# Nanobody variants against a cyanobacterial translation initiation factor

Target, a translation initiation factor from Cyanophyceae: MTKNRVVYREFGAPDEDDQTQNEVELPPHQQNVRIQVTRRGRGGKTVTEVTGFQTTTEVLAKLTKQLKNQCGAGGTAKEQAIEIQGDCSQKILQFLVGLGYKAKISGK

Starting nanobody (both chains are numbered sequentially): QVQLVESGGGLVQPRGSLRLSCAASGFTEPILRMSWYRQAPGKEREMVSTINTVIGYKNYSDSVKGRFTISRDNAKNTVYLHMNSLKPEDTAVYYCNAKTLDSSPWGQGTQVTVSS

Co-folded model of the target and the binder:
Amino acid sequence: MTKNRVVYREFGAPDEDDQTQNEVELPPHQQNVRIQVTRRGRGGKTVTEVTGFQTTTEVLAKLTKQLKNQCGAGGTAKEQAIEIQGDCSQKILQFLVGLGYKAKISGK
Amino acid sequence: QVQLVESGGGLVQPRGSLRLSCAASGFTEPILRMSWYRQAPGKEREMVSTINTVIGYKNYSDSVKGRFTISRDNAKNTVYLHMNSLKPEDTAVYYCNAKTLDSSPWGQGTQVTVSS
Repeated sequence: MTKNRVVYREFGAPDEDDQTQNEVELPPHQQNVRIQVTRRGRGGKTVTEVTGFQTTTEVLAKLTKQLKNQCGAGGTAKEQAIEIQGDCSQKILQFLVGLGYKAKISGK
Repeated sequence: QVQLVESGGGLVQPRGSLRLSCAASGFTEPILRMSWYRQAPGKEREMVSTINTVIGYKNYSDSVKGRFTISRDNAKNTVYLHMNSLKPEDTAVYYCNAKTLDSSPWGQGTQVTVSS
């Protein structure tokens, strides 16, 4: 039903209109976080990918900043994932488990 | 030298309230989580509540949900446990625990007794 369209500026709009709380946030121990070291592209650069988050963009940004500091490396947040330059898998595992995440290193 | 010092325990009547404090000092590496545990006579130590210092996530055991609240004062490096609607089954020694990358030290505990 779209007749609440006359609500000024707010547009009670679609089923997504509860926009203040649209982001997913699960408890850390309910997120199956995976840490994987990969080589990227033709240069063969090593990166550590951290996936499986189900949390807010704000939390991902905080985690990314902390992981970059812990690893002494560059990194970026993606949708529900974090990428850190180099092989930092063990330190990332310790840090995330210390925060209460259910984290594992995958692929071996 | 790292220290966790609990305080605020005591004797309280059922349905009463108490606030426990845990002051952390001497830590040279970041504290990742702070937690309250409790141990009643003849029982194993059990988790009561935790707070994540980075993302602020709080967790509670089912037995205390809705009655206890954990909070943290970053400026004083202190965590609190606000206990409301206390029951005789909450009688225990309450311990503070801090988790760092390499260690998980404990405080000495503070006694909470809920009389009938």

All structures and binding effects here are model predictions, and experiments might show something different.

## 1. R33I

Does R33I make this binder stickier to the target?

Prediction: Yes, stickier. In CDR1, R33 hydrogen-bonds to the backbone of target G98 and lies against L99 and G100, whereas isoleucine only grazes G98 and L99. The pose shifts: binder I55 reaches target P28, while binder N52, K99 and L101 each lose some packing. A nonpolar residue may be easier to bury beside the target's leucine, but the contacts alone do not explain the gain. This variant becomes the current lead.

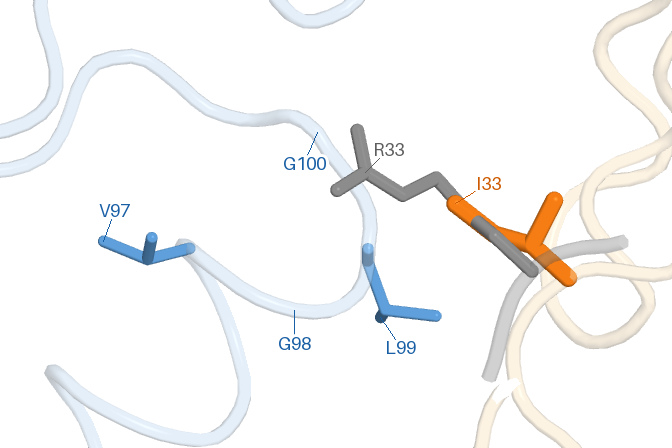
R33I near target G98, L99 and G100, with the old side chain gray, the new one orange and target residues blue. Only one of the repeated predictions is pictured each time, with dashes for its possible hydrogen bonds; the text counts only contacts that most of the models share.

## 2. L32Y/V54M/I55L/Y57I

Categorise L32Y/V54M/I55L/Y57I: affinity-enhancing, affinity-reducing, or affinity-neutral.

Prediction: Strongly affinity-reducing, with no reliable binding arrangement. In the current lead, L32 covers target F95, G98 and L99. In CDR2, V54 meets target Q66 and L99, I55 meets P28, V59, L63 and Y101, and Y57 meets P27 and P28. Reshaping so much of a largely nonpolar surface probably spoils the fit, though no single mutation can be blamed.

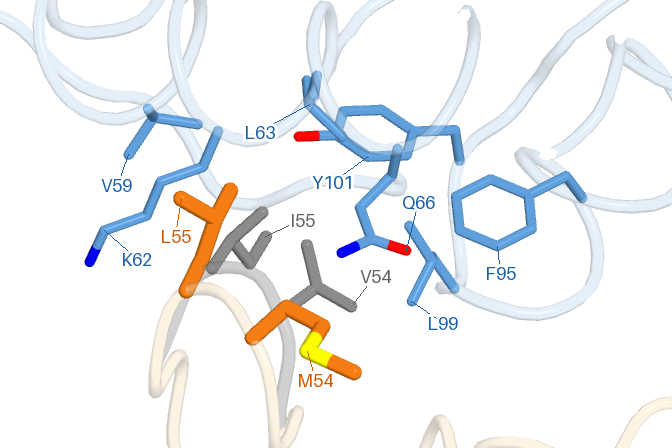
I55L and V54M, overlaid on the earlier pose, near target V59, L63, Q66 and L99.

## 3. P30I/Y57R/L101M

I am working through a panel of designs: does P30I/Y57R/L101M make the binder stick better to the target?

Prediction: Yes, it improves binding greatly. In CDR1, I30 rests against target Q66, where proline had no steady contact. R57 keeps the tyrosine's contact with target P27, gives up P28 and forms a salt bridge with E25. In CDR3, M101 retains the leucine's contact with target Q94, adds a backbone hydrogen bond to it and reaches F95.

The pose shifts, bringing binder V54 against target F95 and letting binder K99 touch G98 and hydrogen-bond to its backbone. Binder N52 loses its hydrogen bond to target L99, and binder I55 leaves target Y101. Charge pairing and broader nonpolar contact plausibly both help, and all three mutations enter the current lead.

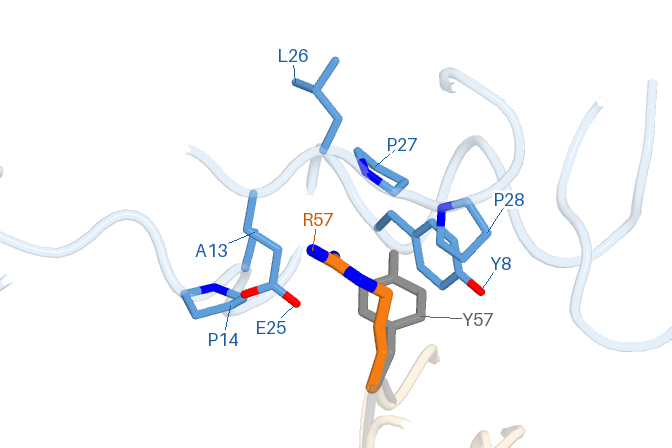
Y57R near target E25, P27 and P28, with the old binder overlaid on the new pose.

## 4. M101I

Determine whether binding rises after M101I.

Prediction: No, it falls. Isoleucine still touches target Q94, but the pose shifts, and methionine's backbone hydrogen bond to Q94 and contact with F95 disappear. A flexible, unbranched chain may settle along this target helix more easily than one branched near the backbone. The current lead keeps M101.

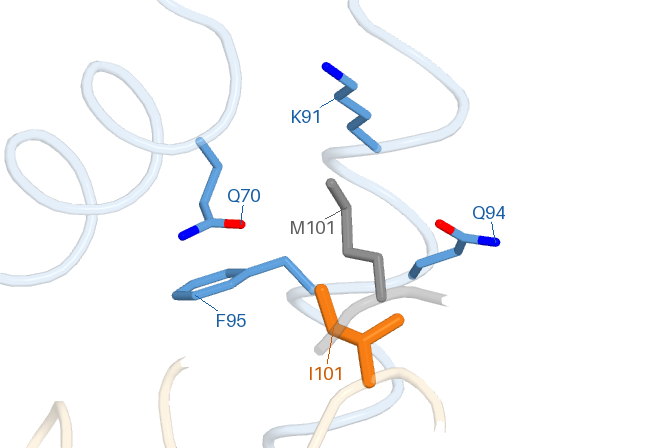
M101I near target K91, Q94 and F95.

## 5. L32V/V54Q/R57G

If you tried L32V/V54Q/R57G in the binder, what outcome would you anticipate?

Prediction: A steep decline, and the model cannot place the binder with confidence. Valine shortens the side chain covering target F95, G98 and L99, glutamine brings a polar group to that same patch, and glycine cannot form the salt bridge with target E25. Any of these could be responsible, and none is kept.

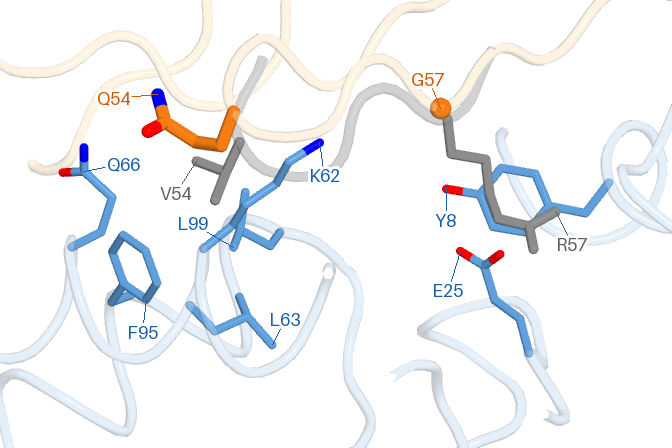
R57G and V54Q, overlaid on the earlier pose, near target E25, Q66, F95 and L99.

## 6. N52M/V54D/K58R

Does N52M/V54D/K58R reduce binding to the target?

Prediction: Yes, it reduces it sharply, leaving the docking uncertain. In CDR2, N52 and K58 only brush target L99 and Y8, respectively, while V54 sits against Q66, F95 and L99. Burying an aspartate's charge beside those nonpolar residues is the likeliest problem, although it is not tested alone. The current lead stands.

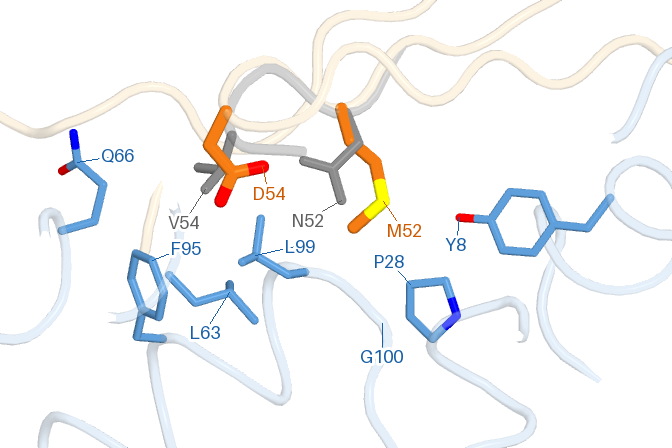
V54D and N52M, overlaid on the earlier pose, near target Q66, F95 and L99.

## 7. I30T/L32F/I33S/V54K

Does I30T/L32F/I33S/V54K make this binder stickier?

Prediction: No, far less sticky, and no dependable complex emerges. The original residues together cover target Q66, F95, G98 and L99. Threonine, serine and lysine make that surface more polar, while phenylalanine adds a rigid ring. The set probably matches the patch poorly in both chemistry and shape, and it is dropped.

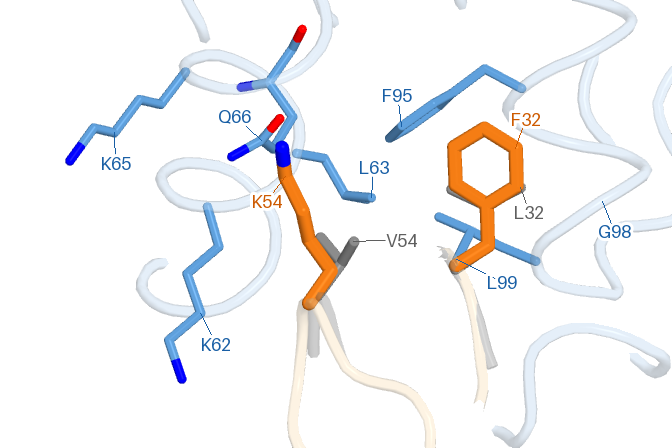
L32F and V54K, overlaid on the earlier pose, near target Q66, F95, G98 and L99.

## 8. E29S

Is E29S affinity-enhancing, affinity-reducing, or affinity-neutral?

Prediction: Affinity-neutral. Neither glutamate nor serine at this CDR1 position makes steady contact with the target, which probably explains why removing the charge matters so little. The current lead keeps E29.

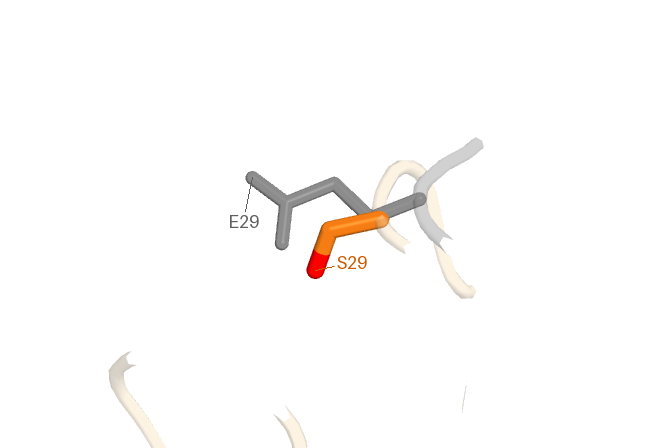
E29S, with no target residue close enough to be drawn.

## 9. L32V/I33Y/R57K

I would appreciate your view: does L32V/I33Y/R57K make the binder stick better?

Prediction: No, it makes binding much worse, with the binder's position unresolved. Beside target L99, binder position 32 shrinks while 33 gains a bulky ring. Lysine preserves the charge facing target E25 but lacks arginine's reach and broad hydrogen-bonding group. These effects cannot be separated, and the current lead is unchanged.

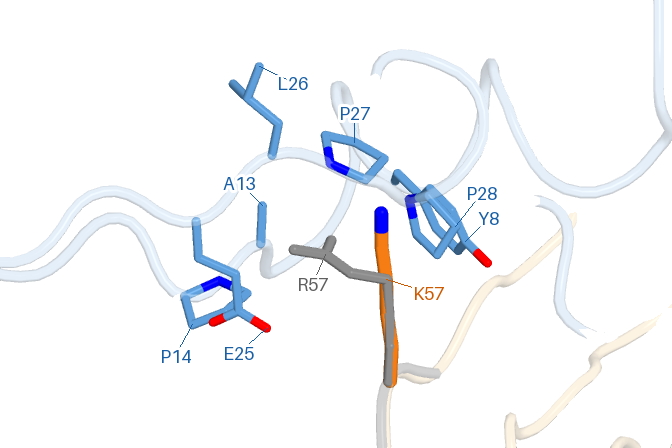
R57K, overlaid on the earlier pose, near target E25, P27 and P28.

## 10. L32F/T50S/I55Y/R57Q

Determine whether binding rises after L32F/T50S/I55Y/R57Q.

Prediction: No, it falls steeply, and no convincing fit is found. T50 in CDR2 has no steady contact to lose. Aromatic rings, however, replace L32 against target F95, G98 and L99, and I55 against P28, V59 and L63. Glutamine also removes the charge paired with target E25. Crowding and the missing salt bridge may both contribute, and the set is discarded.

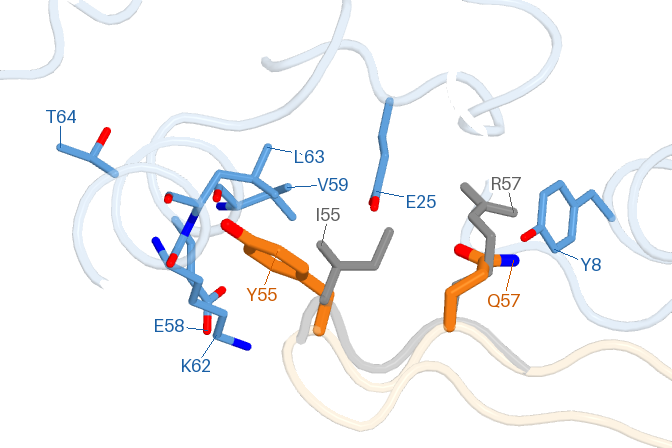
I55Y and R57Q, overlaid on the earlier pose, near target E25, V59, K62 and L63.

## 11. I33F

What would you anticipate for binding if you tried I33F?

Prediction: A large decline, with no trustworthy placement. In the current lead, I33 rests against target L99. Phenylalanine is also nonpolar, so the difficulty may be fitting its ring among the binder's present side chains. The current lead keeps I33.

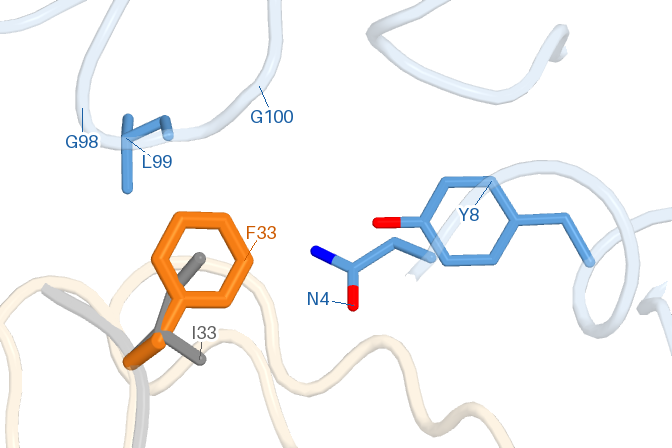
I33F, overlaid on the earlier pose, near target G98, L99 and G100.

## 12. L32F

Does L32F reduce binding to the target?

Prediction: Yes, it reduces it severely, and the binder finds no well-defined position. L32 fits against target F95, G98 and L99, where glycine's lack of a side chain allows a close approach to the helix. This isolated change suggests that the site needs leucine's shape as well as its nonpolar character. L32 stays.

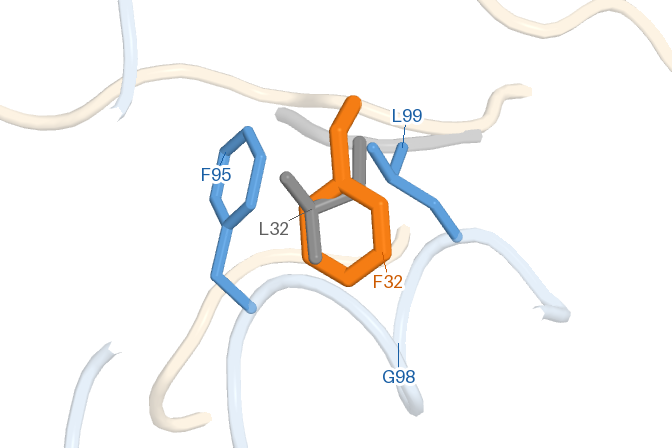
L32F, overlaid on the earlier pose, near target F95, G98 and L99.

## 13. I30S/L32I/I33L/N59V

Is the binder stickier with I30S/L32I/I33L/N59V?

Prediction: No, much less sticky, and the modelled arrangement is unreliable. Serine offers less surface to target Q66, and valine replaces the CDR2 asparagine touching target Y8. Exchanging leucine and isoleucine at 32 and 33 preserves size but moves the branch points beside target L99, which may disturb a close fit. None of the four is isolated or retained.

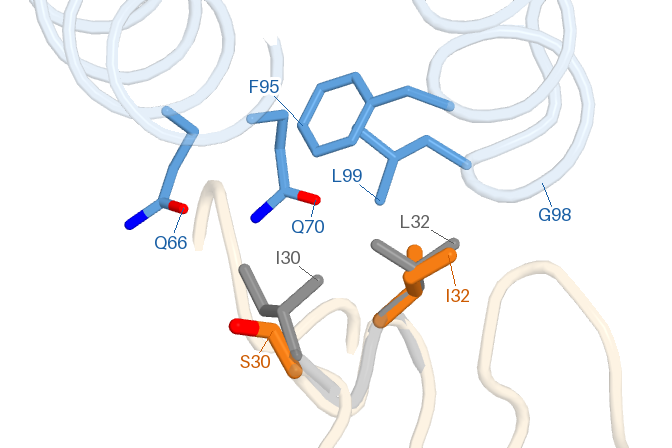
L32I and I30S, overlaid on the earlier pose, near target Q66, F95, G98 and L99.

## 14. K99Y

Categorise K99Y: affinity-enhancing, affinity-reducing, or affinity-neutral.

Prediction: Strongly affinity-reducing, with the docking left in doubt. The binder's K99, in CDR3, lies against target G98 and hydrogen-bonds to its backbone. Lysine's flexible chain and charged tip suit an exposed carbonyl near a helix end, and a stiff tyrosine probably cannot reproduce that geometry. K99 stays.

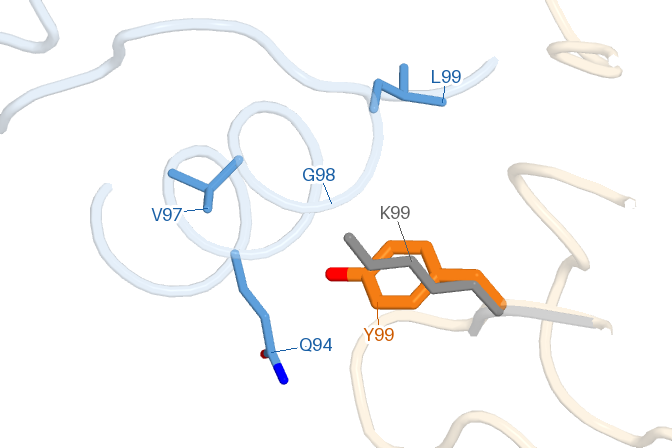
K99Y, overlaid on the earlier pose, near target Q94, V97 and G98.

## 15. I33T

Here is another from my panel: does I33T make the binder stick better?

Prediction: No, it makes binding far worse. Threonine gains a hydrogen bond to the backbone of target G98 but gives up isoleucine's contact with L99. The pose shifts, and binder K99 loses its own bond to G98. The variant thus appears to trade one hydrogen bond for another while sacrificing nonpolar contact, and it is set aside.

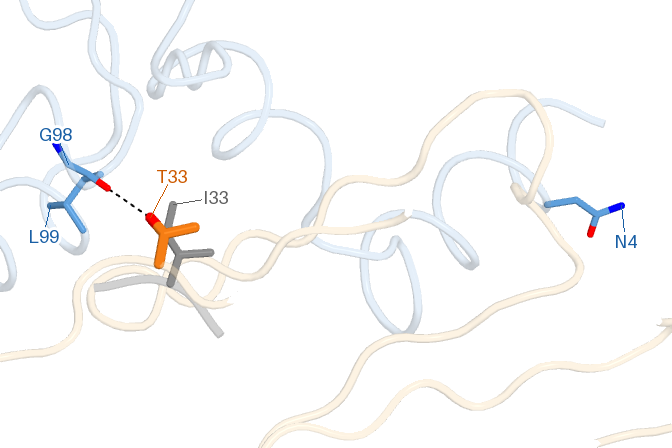
I33T near target G98 and L99.

## 16. L32V/N52F/R57Y/D102R

Determine whether binding rises after L32V/N52F/R57Y/D102R.

Prediction: No, it falls a long way, without a credible bound arrangement. Valine trims the side chain against target F95, G98 and L99, and phenylalanine adds bulk where N52 just skims L99. Tyrosine cannot form the salt bridge with target E25, and arginine reverses the charge of CDR3's D102, which hydrogen-bonds to target Q94. The causes are entangled, and the current lead remains.

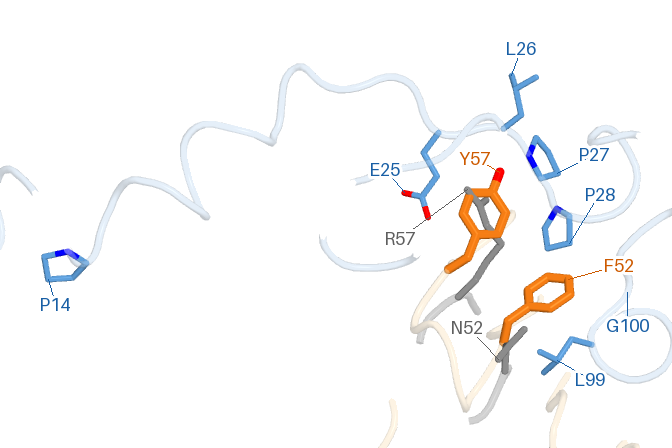
R57Y and N52F near target E25, P27, P28 and L99.

## 17. M101W

If you tried M101W, what outcome for binding would you anticipate?

Prediction: A major decline, and the model does not settle on a complex. M101 lies along target Q94 and F95, with a backbone hydrogen bond to Q94. Tryptophan's double ring may be too bulky for that approach. Together with M101I, this suggests a preference for a slender, flexible side chain, so M101 stays.

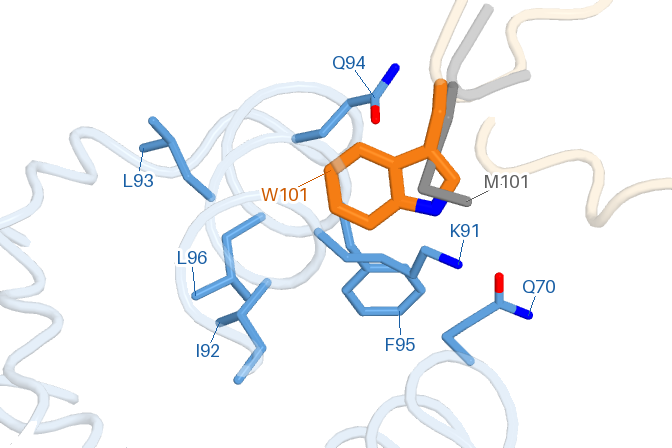
M101W, overlaid on the earlier pose, near target K91, Q94 and F95.

## 18. E29S/I33F/M34L/I55L

Does E29S/I33F/M34L/I55L reduce binding to the target?

Prediction: No, it increases it. CDR1 positions 29 and 34 make no steady target contact before or after, and F33 rests against target L99 as isoleucine did. L55 keeps target V59 but exchanges P28 and L63 for K62, adding a backbone hydrogen bond there. As the pose shifts, binder I30 also reaches target Q70, while R57 leaves P27 but holds its salt bridge.

Alone, I33F is predicted to be very damaging and E29S neutral, so M34L or I55L may help accommodate the ring, perhaps through the shifted pose. No single mutation earns the credit, and all four join the current lead.

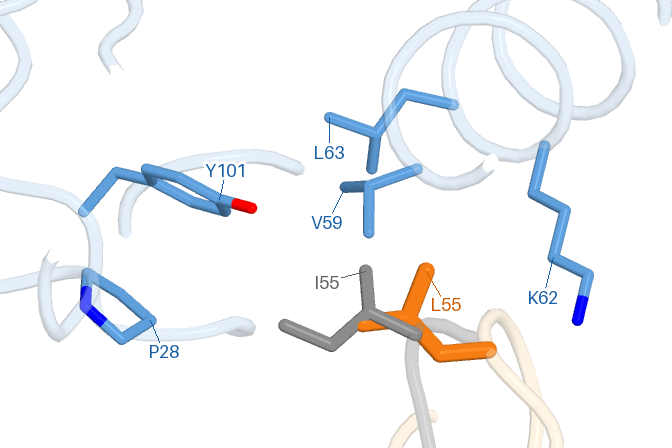
I55L near target P28, V59, K62 and L63.

## 19. L32N/F33W/V54A/R57K

Does L32N/F33W/V54A/R57K make this binder stickier to the target?

Prediction: No, far less sticky, with no secure placement. Around target F95 and L99, asparagine adds polarity, tryptophan adds bulk and alanine removes nonpolar surface. Lysine may also pair differently with target E25. The combination probably disrupts the central patch, and the current lead is retained.

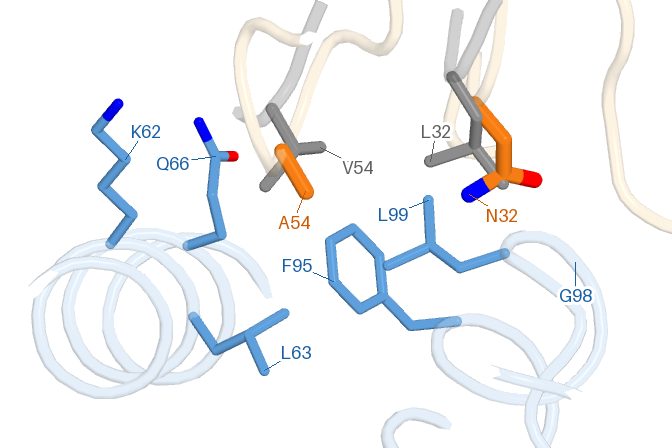
V54A and L32N, overlaid on the earlier pose, near target Q66, F95, G98 and L99.

## What does this target want from a binder?

The best design is variant 18, which carries E29S/P30I/R33F/M34L/I55L/Y57R/L101M relative to the start. It is predicted to bind far better than the starting nanobody, with a confidently modelled interface.

Its sequence: QVQLVESGGGLVQPRGSLRLSCAASGFTSIILFLSWYRQAPGKEREMVSTINTVLGRKNYSDSVKGRFTISRDNAKNTVYLHMNSLKPEDTAVYYCNAKTMDSSPWGQGTQVTVSS

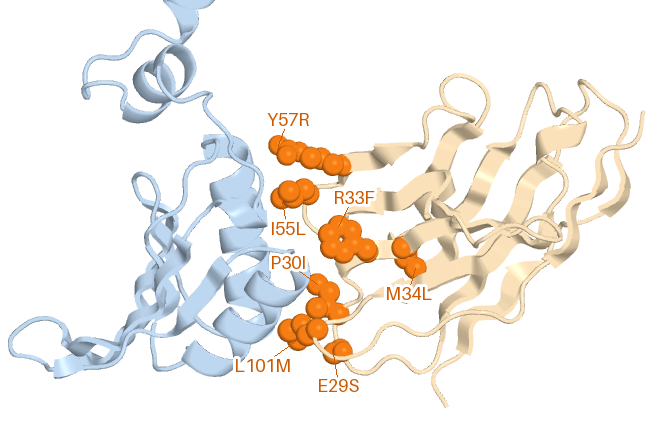
The whole final complex, with the target pale blue, the binder pale orange and side chains that differ from the start as orange spheres.

The predictions favor closely fitted nonpolar side chains over the target's helical F95, G98 and L99. Binder L32 and V54 cover this patch, and every variant replacing either fares far worse, although only L32F is tested alone. Position 33 favors a nonpolar contact with target L99: isoleucine serves, while phenylalanine succeeds only with accompanying mutations. Flexible M101 suits target Q94 and F95.

Around this core, the favored design places I30 against target Q66 and Q70, and L55 against V59 and K62. It also has two charged anchors, R57 pairing with target E25 and K99 bonding to the backbone of target G98. Position 29 accepts either glutamate or serine.

The predictions argue against aromatic rings at binder positions 32, 99 and 101, isoleucine at 101 and threonine at 33. Polar or charged residues at 54 and replacements for R57 also look unfavorable, though that evidence comes only from combined mutations.